# A minibinder against a Streptomyces DUF6086 protein

The starting design is a helical minibinder of 93 residues that sits mostly against loops of its target, a DUF6086 family protein from Streptomyces rubradiris.

Target sequence: MSINFDIGDETLWNPSNGAGRLFLRQVEVFEAELGLPSGIGPGKYWGDPSTLEVDPAVFARFTRGLVAWYCQTGHAVIHALSEGFAATVIALARRAGINVEMPEAGPGHVCGGSQSDVQVPGNPLASSASVVAALDTRARETDRWMAR

Starting design: MSKEEEVEAIGEKFFAKLEEYVETRGDEARLAELRPEIQELMREIIEKASIEDLEQLYKILSRMYINMKKRGIKNTEAIEEAIKMLEEKLESN

Predicted starting complex, target first:
């Protein structure tokens, strides 16, 4: 069986139960991490667990907060743990007609400490420009696999 | 418990058992047990819910069935029967 992520009468994403439930558990984790509601919640159905409604204004704020959070750190393990989720959220937001602009890479980029738990010289993915480009690429790739 | 809350609770049980039916592999005895339980839950829903609510449920199950077919899911007997029961009720009104 599958889950529907709806915005009004439009289906944004129709994953299998396994993928959709994993995503929803990750939504809970990142709501806590960001201190922001996602805007994803139960629809007005019958106790139907297969239908989720997306509030576009709340989800837009969540998406922008997530992208800012992701792109303000150079920590390689944080990126490894969160890239797939962030990419999926961006893809959903773009399907919803939300303009998701990637942060400008620049000297104001804030790192949450070291670039990794281990000092690894010459890591090219640590630059803010490469982090932004990699996330945007991943979102476009992920969108191709997200059933409608 | 209000009537609306009662019908919603029955709906939750219906969807839970429907999912179990679809996901059960190689256990024909369990499938044979689930099928009449799902039918009985649908009968209760049809008896207690408004025609408007049944129309909404029909749309939900129809979309769910279409999505199951797209994915090649084979355990479709229970949802097909539930849809047919709804169609018969809705045609009589």
């Amino acid at each position: 069986m599958s889950i529907n992520f709806d915005i009004g009468d439009e289906t944004l994403w129709n994953p299998s139960n396994g993928a959709g439930r994993l995503f929803l558990r990750q939504v809970e984790v990142f709501e806590a991490e960001l201190g922001l509601p996602s805007g994803i919640g139960p629809g007005k159905y019958w106790g139907d667990p297969s239908t989720l409604e997306v509030d576009p204004a709340v989800f837009a704020r969540f998406t922008r907060g997530l992208v800012a959070w992701y792109c303000q750190t150079g920590h390689a393990v944080i990126h490894a743990l969160s890239e797939g989720f962030a990419a999926t959220v961006i893809a959903l937001a773009r399907r919803a007609g939300i303009n998701v602009e990637m942060p400008e890479a620049g000297p104001g980029h804030v790192c949450g400490g070291s670039q990794s738990d281990v000092q690894v010289p010459g890591n090219p993915l640590a630059s803010s420009a490469s982090v932004v480009a990699a996330l945007d690429t991943r979102a476009r790739e992920t969108d191709r696999w997200m059933a409608r | 418990m209000s009537k609306e809350e009662e019908v919603e609770a029955i709906g939750e049980k219906f969807f839970a058992k429907l999912e179990e039916y679809v996901e059960t592999r190689g256990d024909e005895a369990r499938l044979a047990e689930l099928r009449p339980e799902i039918q009985e839950l649908m009968r209760e829903i049809i008896e207690k819910a408004s025609i408007e609510d049944l129309e909404q449920l029909y749309k939900i199950l129809s979309r769910m069935y279409i999505n199951m077919k797209k994915r090649g899911i084979k355990n479709t007997e229970a949802i097909e029967e539930a849809i047919k029961m709804l169609e018969e009720k809705l045609e009589s009104n």

Binder residues V7, I45, A49, D53 and L57 gather around the target's W46. Along helix 1, E12 and F15 lie against the target's G47 to P49 stretch, while E19 reaches its N17 and R21. From helix 3, R63 meets the target's N4, D6 and T11, and R71 meets its S2 and N14. The target's M1 rests against binder E19, V22 and M64.

All structures and outcomes here are computed predictions, plausible but untested by experiment. Each mutant is made from, and compared with, the current lead, meaning the best design so far.

## Helix 1 and the W46 loop

Problem: Describe the change in predicted affinity resulting from E12R.

Solution: Predicted affinity rises, and E12R is carried forward. Both glutamate and arginine lie against the target's G47, so the contacts do not explain the gain. A positive charge may be more welcome near the target's D48.

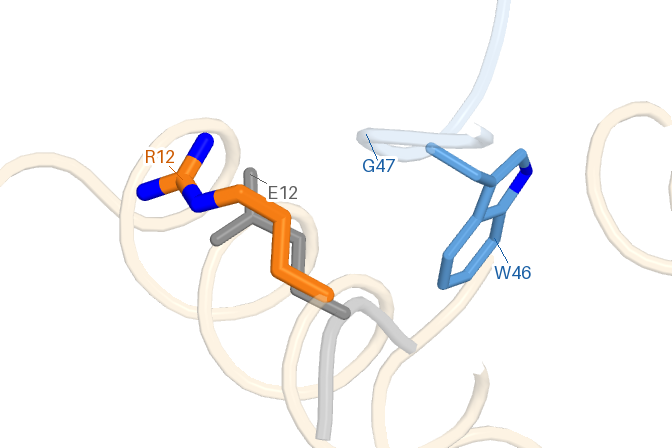
E12R beside target W46 and G47, with the old side chain in gray, the new one in orange and target residues in blue. These views use one predicted model apiece and draw its polar contacts as dashes; the text goes by what most predictions agree on, which may be fewer bonds.

Problem: Explain what E19D does to predicted binding.

Solution: It impairs predicted binding. Aspartate keeps the salt bridge to the target's R21 and the contact with its M1, but loses the hydrogen bond to its N17. One carbon shorter, it probably cannot reach all of glutamate's partners.

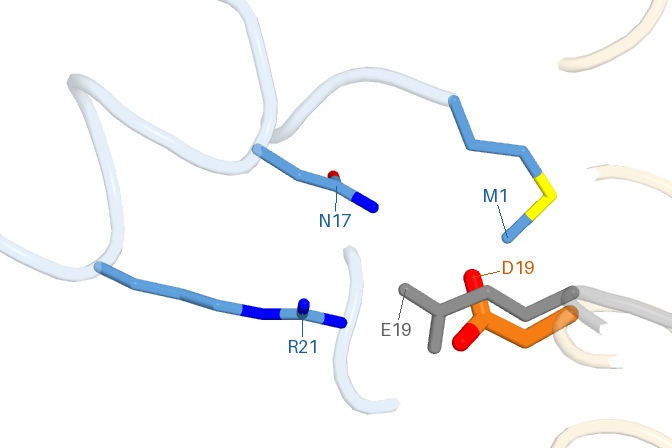
E19D with target M1, N17 and R21.

Problem: Does E8N hurt modelled binding?

Solution: No, modelled binding is essentially unchanged, and the current lead keeps E8. Glutamate only grazes the target's W46 and G47. Asparagine forms a hydrogen bond to the W46 backbone, but this brings no clear benefit here.

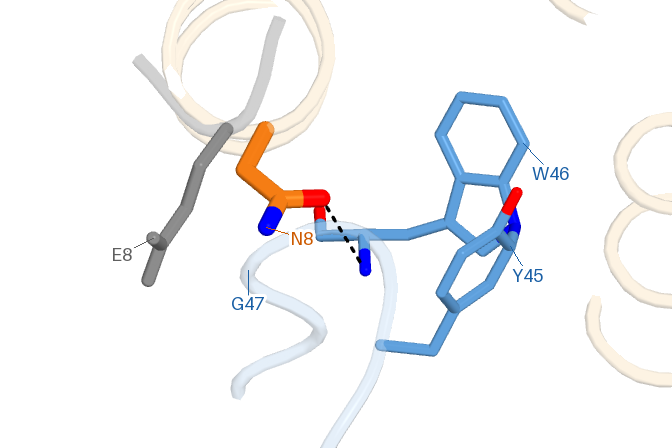
E8N with target Y45, W46 and G47.

## The W46 pocket and the target's N-terminal region

Problem: Does the mutant combining I45V, D53E and R63F lose predicted affinity?

Solution: Yes, a great deal of predicted affinity is lost, and the binder cannot be placed reliably. In the current lead, I45 and D53 flank the target's W46, while R63 forms a salt bridge with its D6 and hydrogen bonds with its T11 and T51. Phenylalanine cannot supply those polar links, and valine offers less surface than isoleucine, but no single change can be blamed.

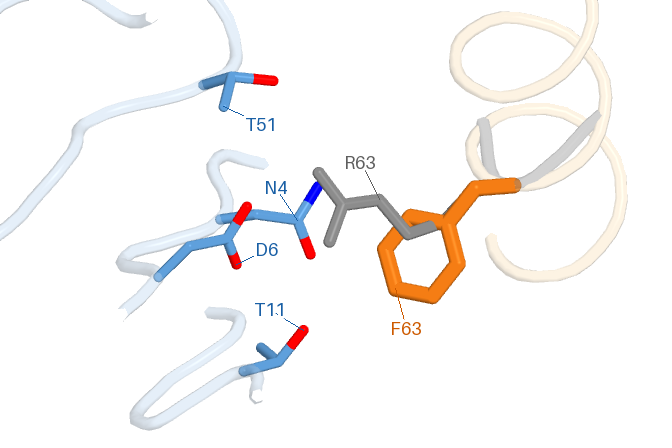
R63F, laid onto the earlier design's pose, with target N4, D6, T11 and T51.

Problem: With M64Q, is predicted binding tightened or loosened?

Solution: Tightened, by the look of the model, and M64Q joins the current lead. Methionine simply rests against the target's M1. Glutamine preserves that contact and adds hydrogen bonds to the target's S50 and the backbone of its S2. Although binder E19 loses target M1 and binder R63 loses target T51, an amide of similar length to methionine seems to suit this partly polar spot.

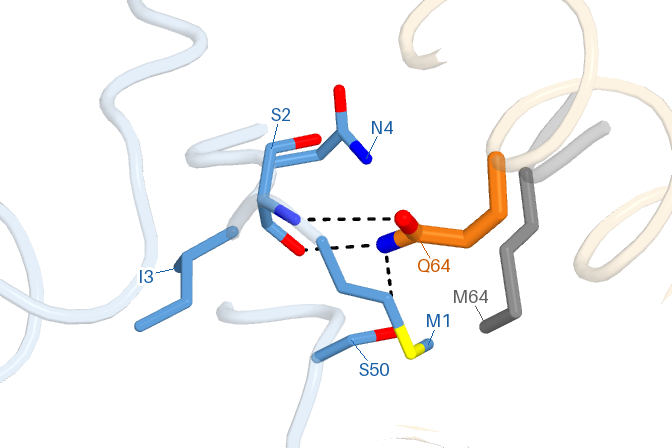
M64Q with target M1, S2, I3, N4 and S50.

Problem: Describe how predicted affinity responds to D53E alone.

Solution: Predicted affinity falls. Aspartate, early in helix 3, sits against the target's W46, whereas glutamate hardly meets it. The charge is the same, so the extra length may fit poorly in this setting.

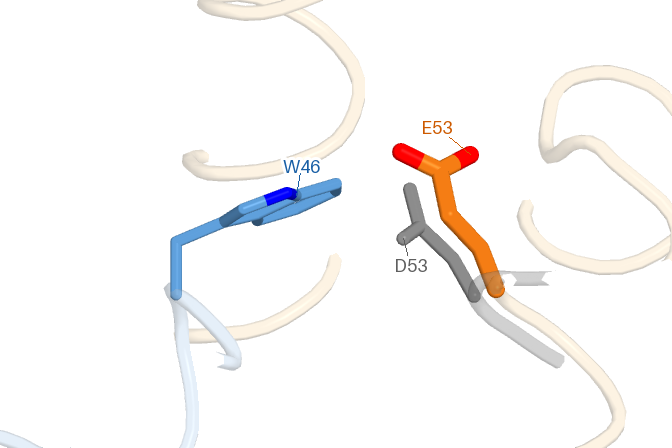
D53E with target W46.

Problem: Explain what R12Y, R63K and Q64W together do to modelled binding.

Solution: They severely impair modelled binding, leaving no dependable arrangement of the complex. Beforehand, R12 contacts the target's G47, R63 bonds with its D6 and T11, and Q64 bonds with its S2 and S50. Lysine has fewer hydrogen-bond donors than arginine, and the aromatic rings may crowd their sites, but these effects cannot be separated.

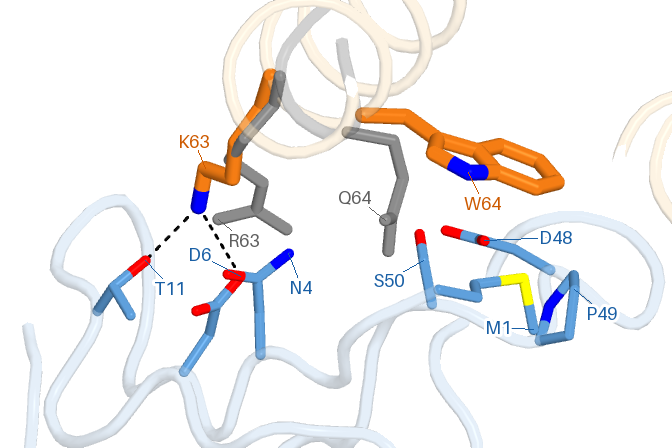
Q64W and R63K with target M1, N4, D6, T11, D48, P49 and S50.

Problem: Is M68W expected to hurt binding?

Solution: Yes, it is expected to hurt binding badly. M68, on helix 3, only brushes the target's M1, yet with tryptophan the binder finds no convincing position. There are no new contacts to inspect, but a large, rigid ring may not fit where flexible methionine does.

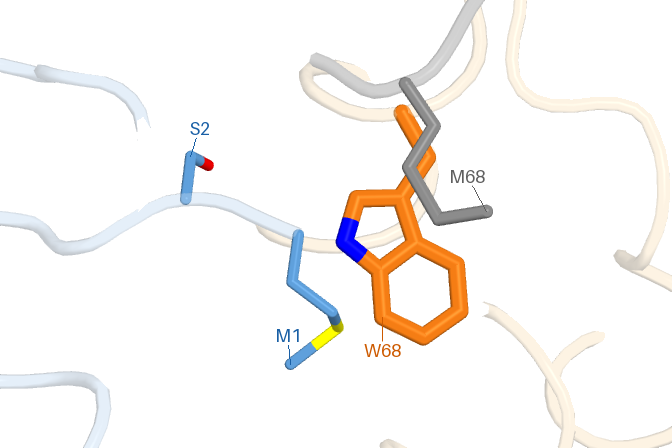
M68W with target M1 and S2.

## Helices 1 and 3 along the N14 and W46 loops

Problem: Does the R71H mutant lose computed affinity for the target?

Solution: Yes, computed affinity is lost. Like arginine, histidine hydrogen-bonds to the target's N14 side chain and backbone. New contacts even appear elsewhere, including a salt bridge from binder E23 to target R21, so the contacts leave this loss unexplained.

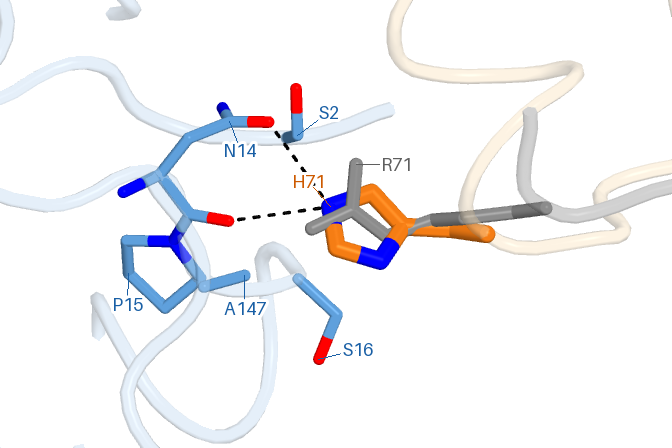
R71H with target S2, N14, P15, S16 and A147.

Problem: With E8K, F15L and Q56D, is modelled binding tightened or loosened?

Solution: Loosened, according to the prediction. F15 lies across the target's G47, D48 and P49, whereas leucine only skims its M1 and D48. Position 8 keeps target W46 but loses G47, position 56 stays against target Y45, and binder Q64 loses its bond to target S50. Losing the ring is a plausible cause, though this mutant does not isolate it.

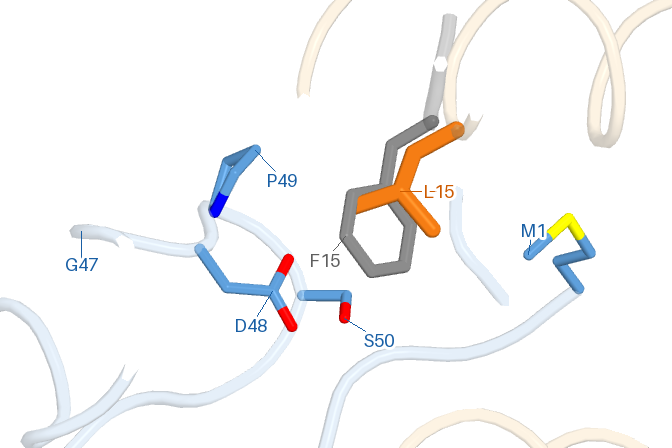
F15L with target M1, G47, D48, P49 and S50.

Problem: Describe the effect of E8D on predicted affinity.

Solution: Predicted affinity holds steady, and the change is not kept. In the current lead, glutamate lies against the target's W46 and G47. Aspartate exchanges that packing for a hydrogen bond to the G47 backbone, apparently an even trade.

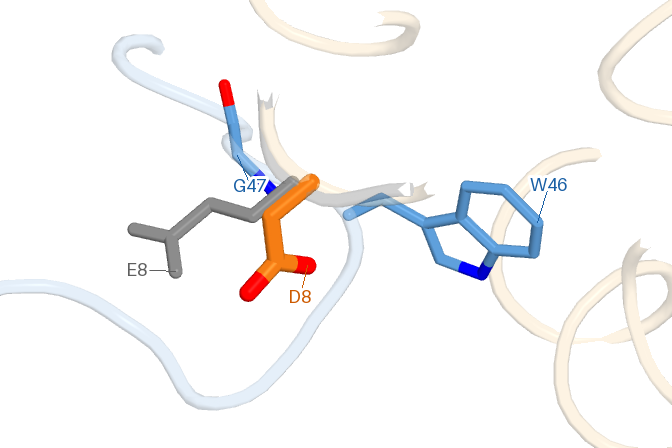
E8D with target W46 and G47.

Problem: Explain what F14L, D53E and K89R together do to predicted binding.

Solution: They enhance predicted binding, and all three are carried forward. E53 lies against the target's W46, as D53 does, and adds a backbone hydrogen bond with it. Binder positions 14 and 89, on helices 1 and 4, make no lasting target contact before or after. Since D53E alone is unfavorable, its companions may alter how the helices settle, but the credit belongs to the combination.

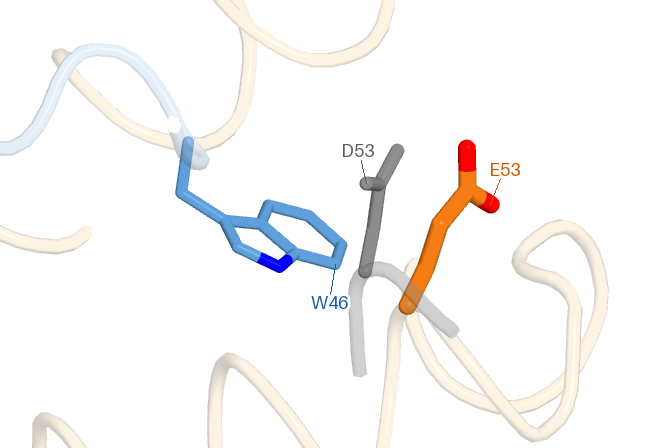
D53E with target W46.

Problem: Does R71H hurt the predicted binding of this new lead?

Solution: Yes, it hurts predicted binding again. Histidine keeps the bonds to the target's N14 and adds contact with its P15. Elsewhere, some contacts form while binder I60 parts from target D48. The contacts give no clear reason, but the repeated result suggests that arginine's charge or reach matters.

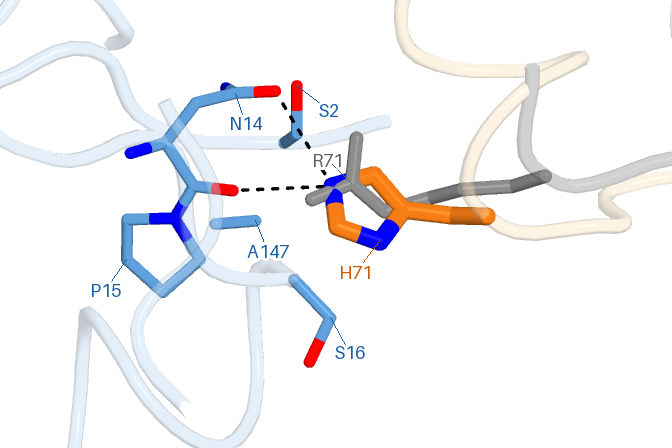
R71H with target S2, N14, P15, S16 and A147.

Problem: Does the E8N mutant of the current lead lose predicted affinity?

Solution: No, it gains predicted affinity, and E8N is kept. Here glutamate touches only the target's G47, while asparagine nestles against W46 and G47 and hydrogen-bonds to the backbone of each. The earlier E8N and E8D mutants bond to just one or the other, which may explain why they bring no gain. The value of a change can depend on the surrounding sequence.

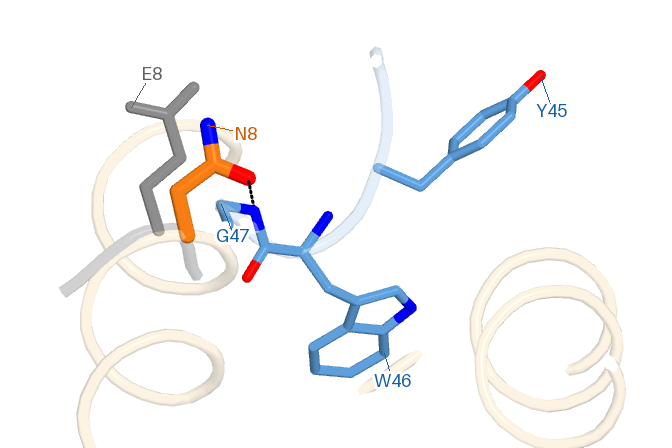
E8N with target Y45, W46 and G47.

## In and around the W46 pocket

Problem: With E55K, is computed binding tightened or loosened?

Solution: Seemingly neither, so the current lead stands. Neither side chain at this helix 3 position keeps contact with the target, which probably explains why reversing the charge is tolerated. Binder I10 comes to touch target W46, without evident benefit.

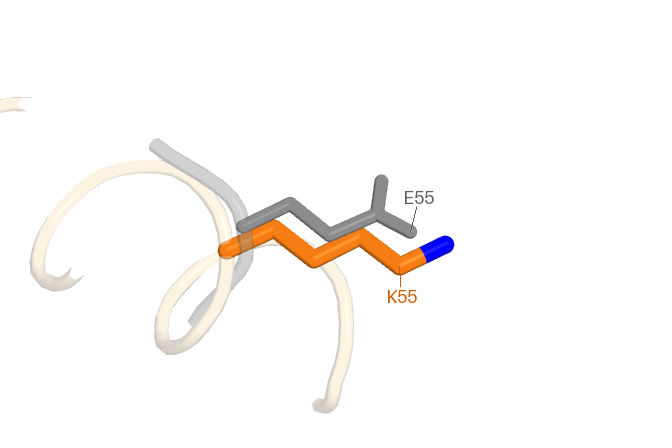
E55K, with no target residue close enough to be drawn.

Problem: Describe the change in predicted affinity resulting from I45L.

Solution: Predicted affinity falls sharply. Both isomers contact the target's W46 from helix 2. Binder N8 stops packing against target G47 and binder E23 gains a salt bridge to target R21, which hardly accounts for so large a drop. The pocket may depend on isoleucine's exact shape.

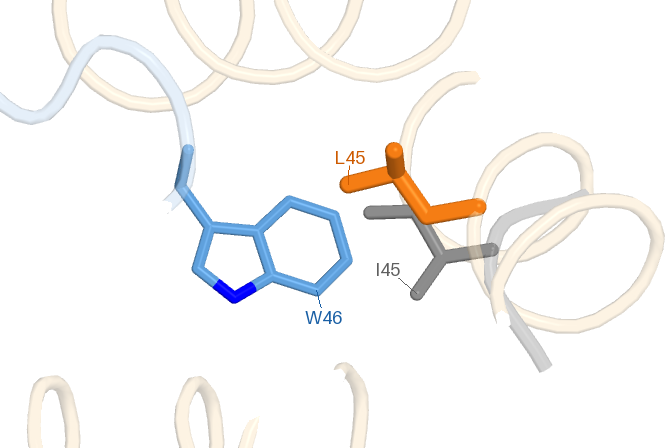
I45L with target W46.

Problem: Explain what F15M does to modelled binding.

Solution: It greatly impairs modelled binding. Phenylalanine presses against the target's W46, D48 and P49, while methionine makes only glancing contact with its M1, D48 and S50. Binder N8 also loses its hydrogen bonds to the target's backbone, and binder R12 leaves target G47. As the mutant containing F15L also suggests, the flat ring may seat helix 1 against this loop.

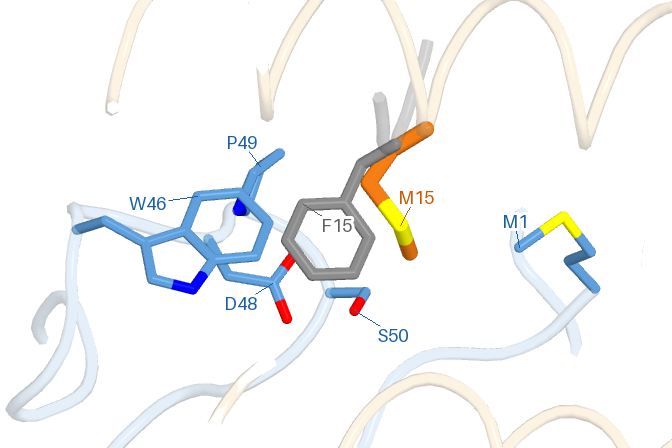
F15M with target M1, W46, D48, P49 and S50.

## The whole interface

The best design carries E8N, E12R, F14L, D53E, M64Q and K89R. It is predicted to bind far better than the starting design, and its interface is modelled with confidence.

Final design: MSKEEEVNAIGRKLFAKLEEYVETRGDEARLAELRPEIQELMREIIEKASIEELEQLYKILSRQYINMKKRGIKNTEAIEEAIKMLEERLESN

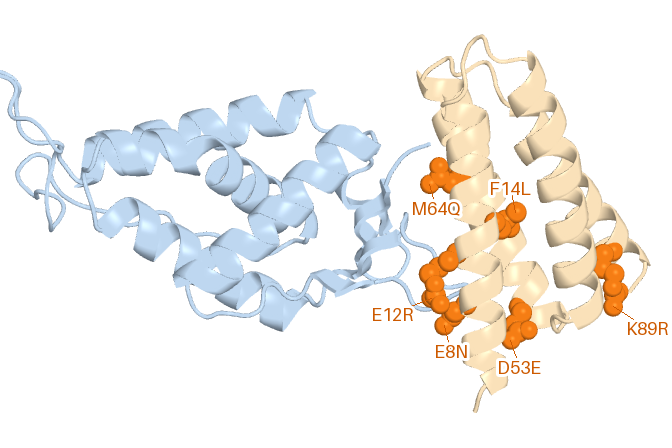
The final complex, with the target in pale blue, the binder in pale orange and side chains that differ from the start as orange spheres.

The predictions favor a binder that encloses the target's W46 with nonpolar V7, I45, A49 and L57, and meets the rest of that loop with an aromatic ring at 15, a short amide at 8 and arginine at 12. Glutamate at binder position 53 is favored only in the company of L14 and R89.

Elsewhere they favor long polar side chains: glutamate at 19 for the target's N17 and R21, glutamine at 64 for its S2 and S50, and arginine at 71 for its N14. Arginine at 63 appears suited to the target's D6 and T11, although it is never changed alone. The predictions argue against shortening binder E19, swapping I45 for leucine, removing the ring at 15, or placing histidine at 71 or tryptophan at 68.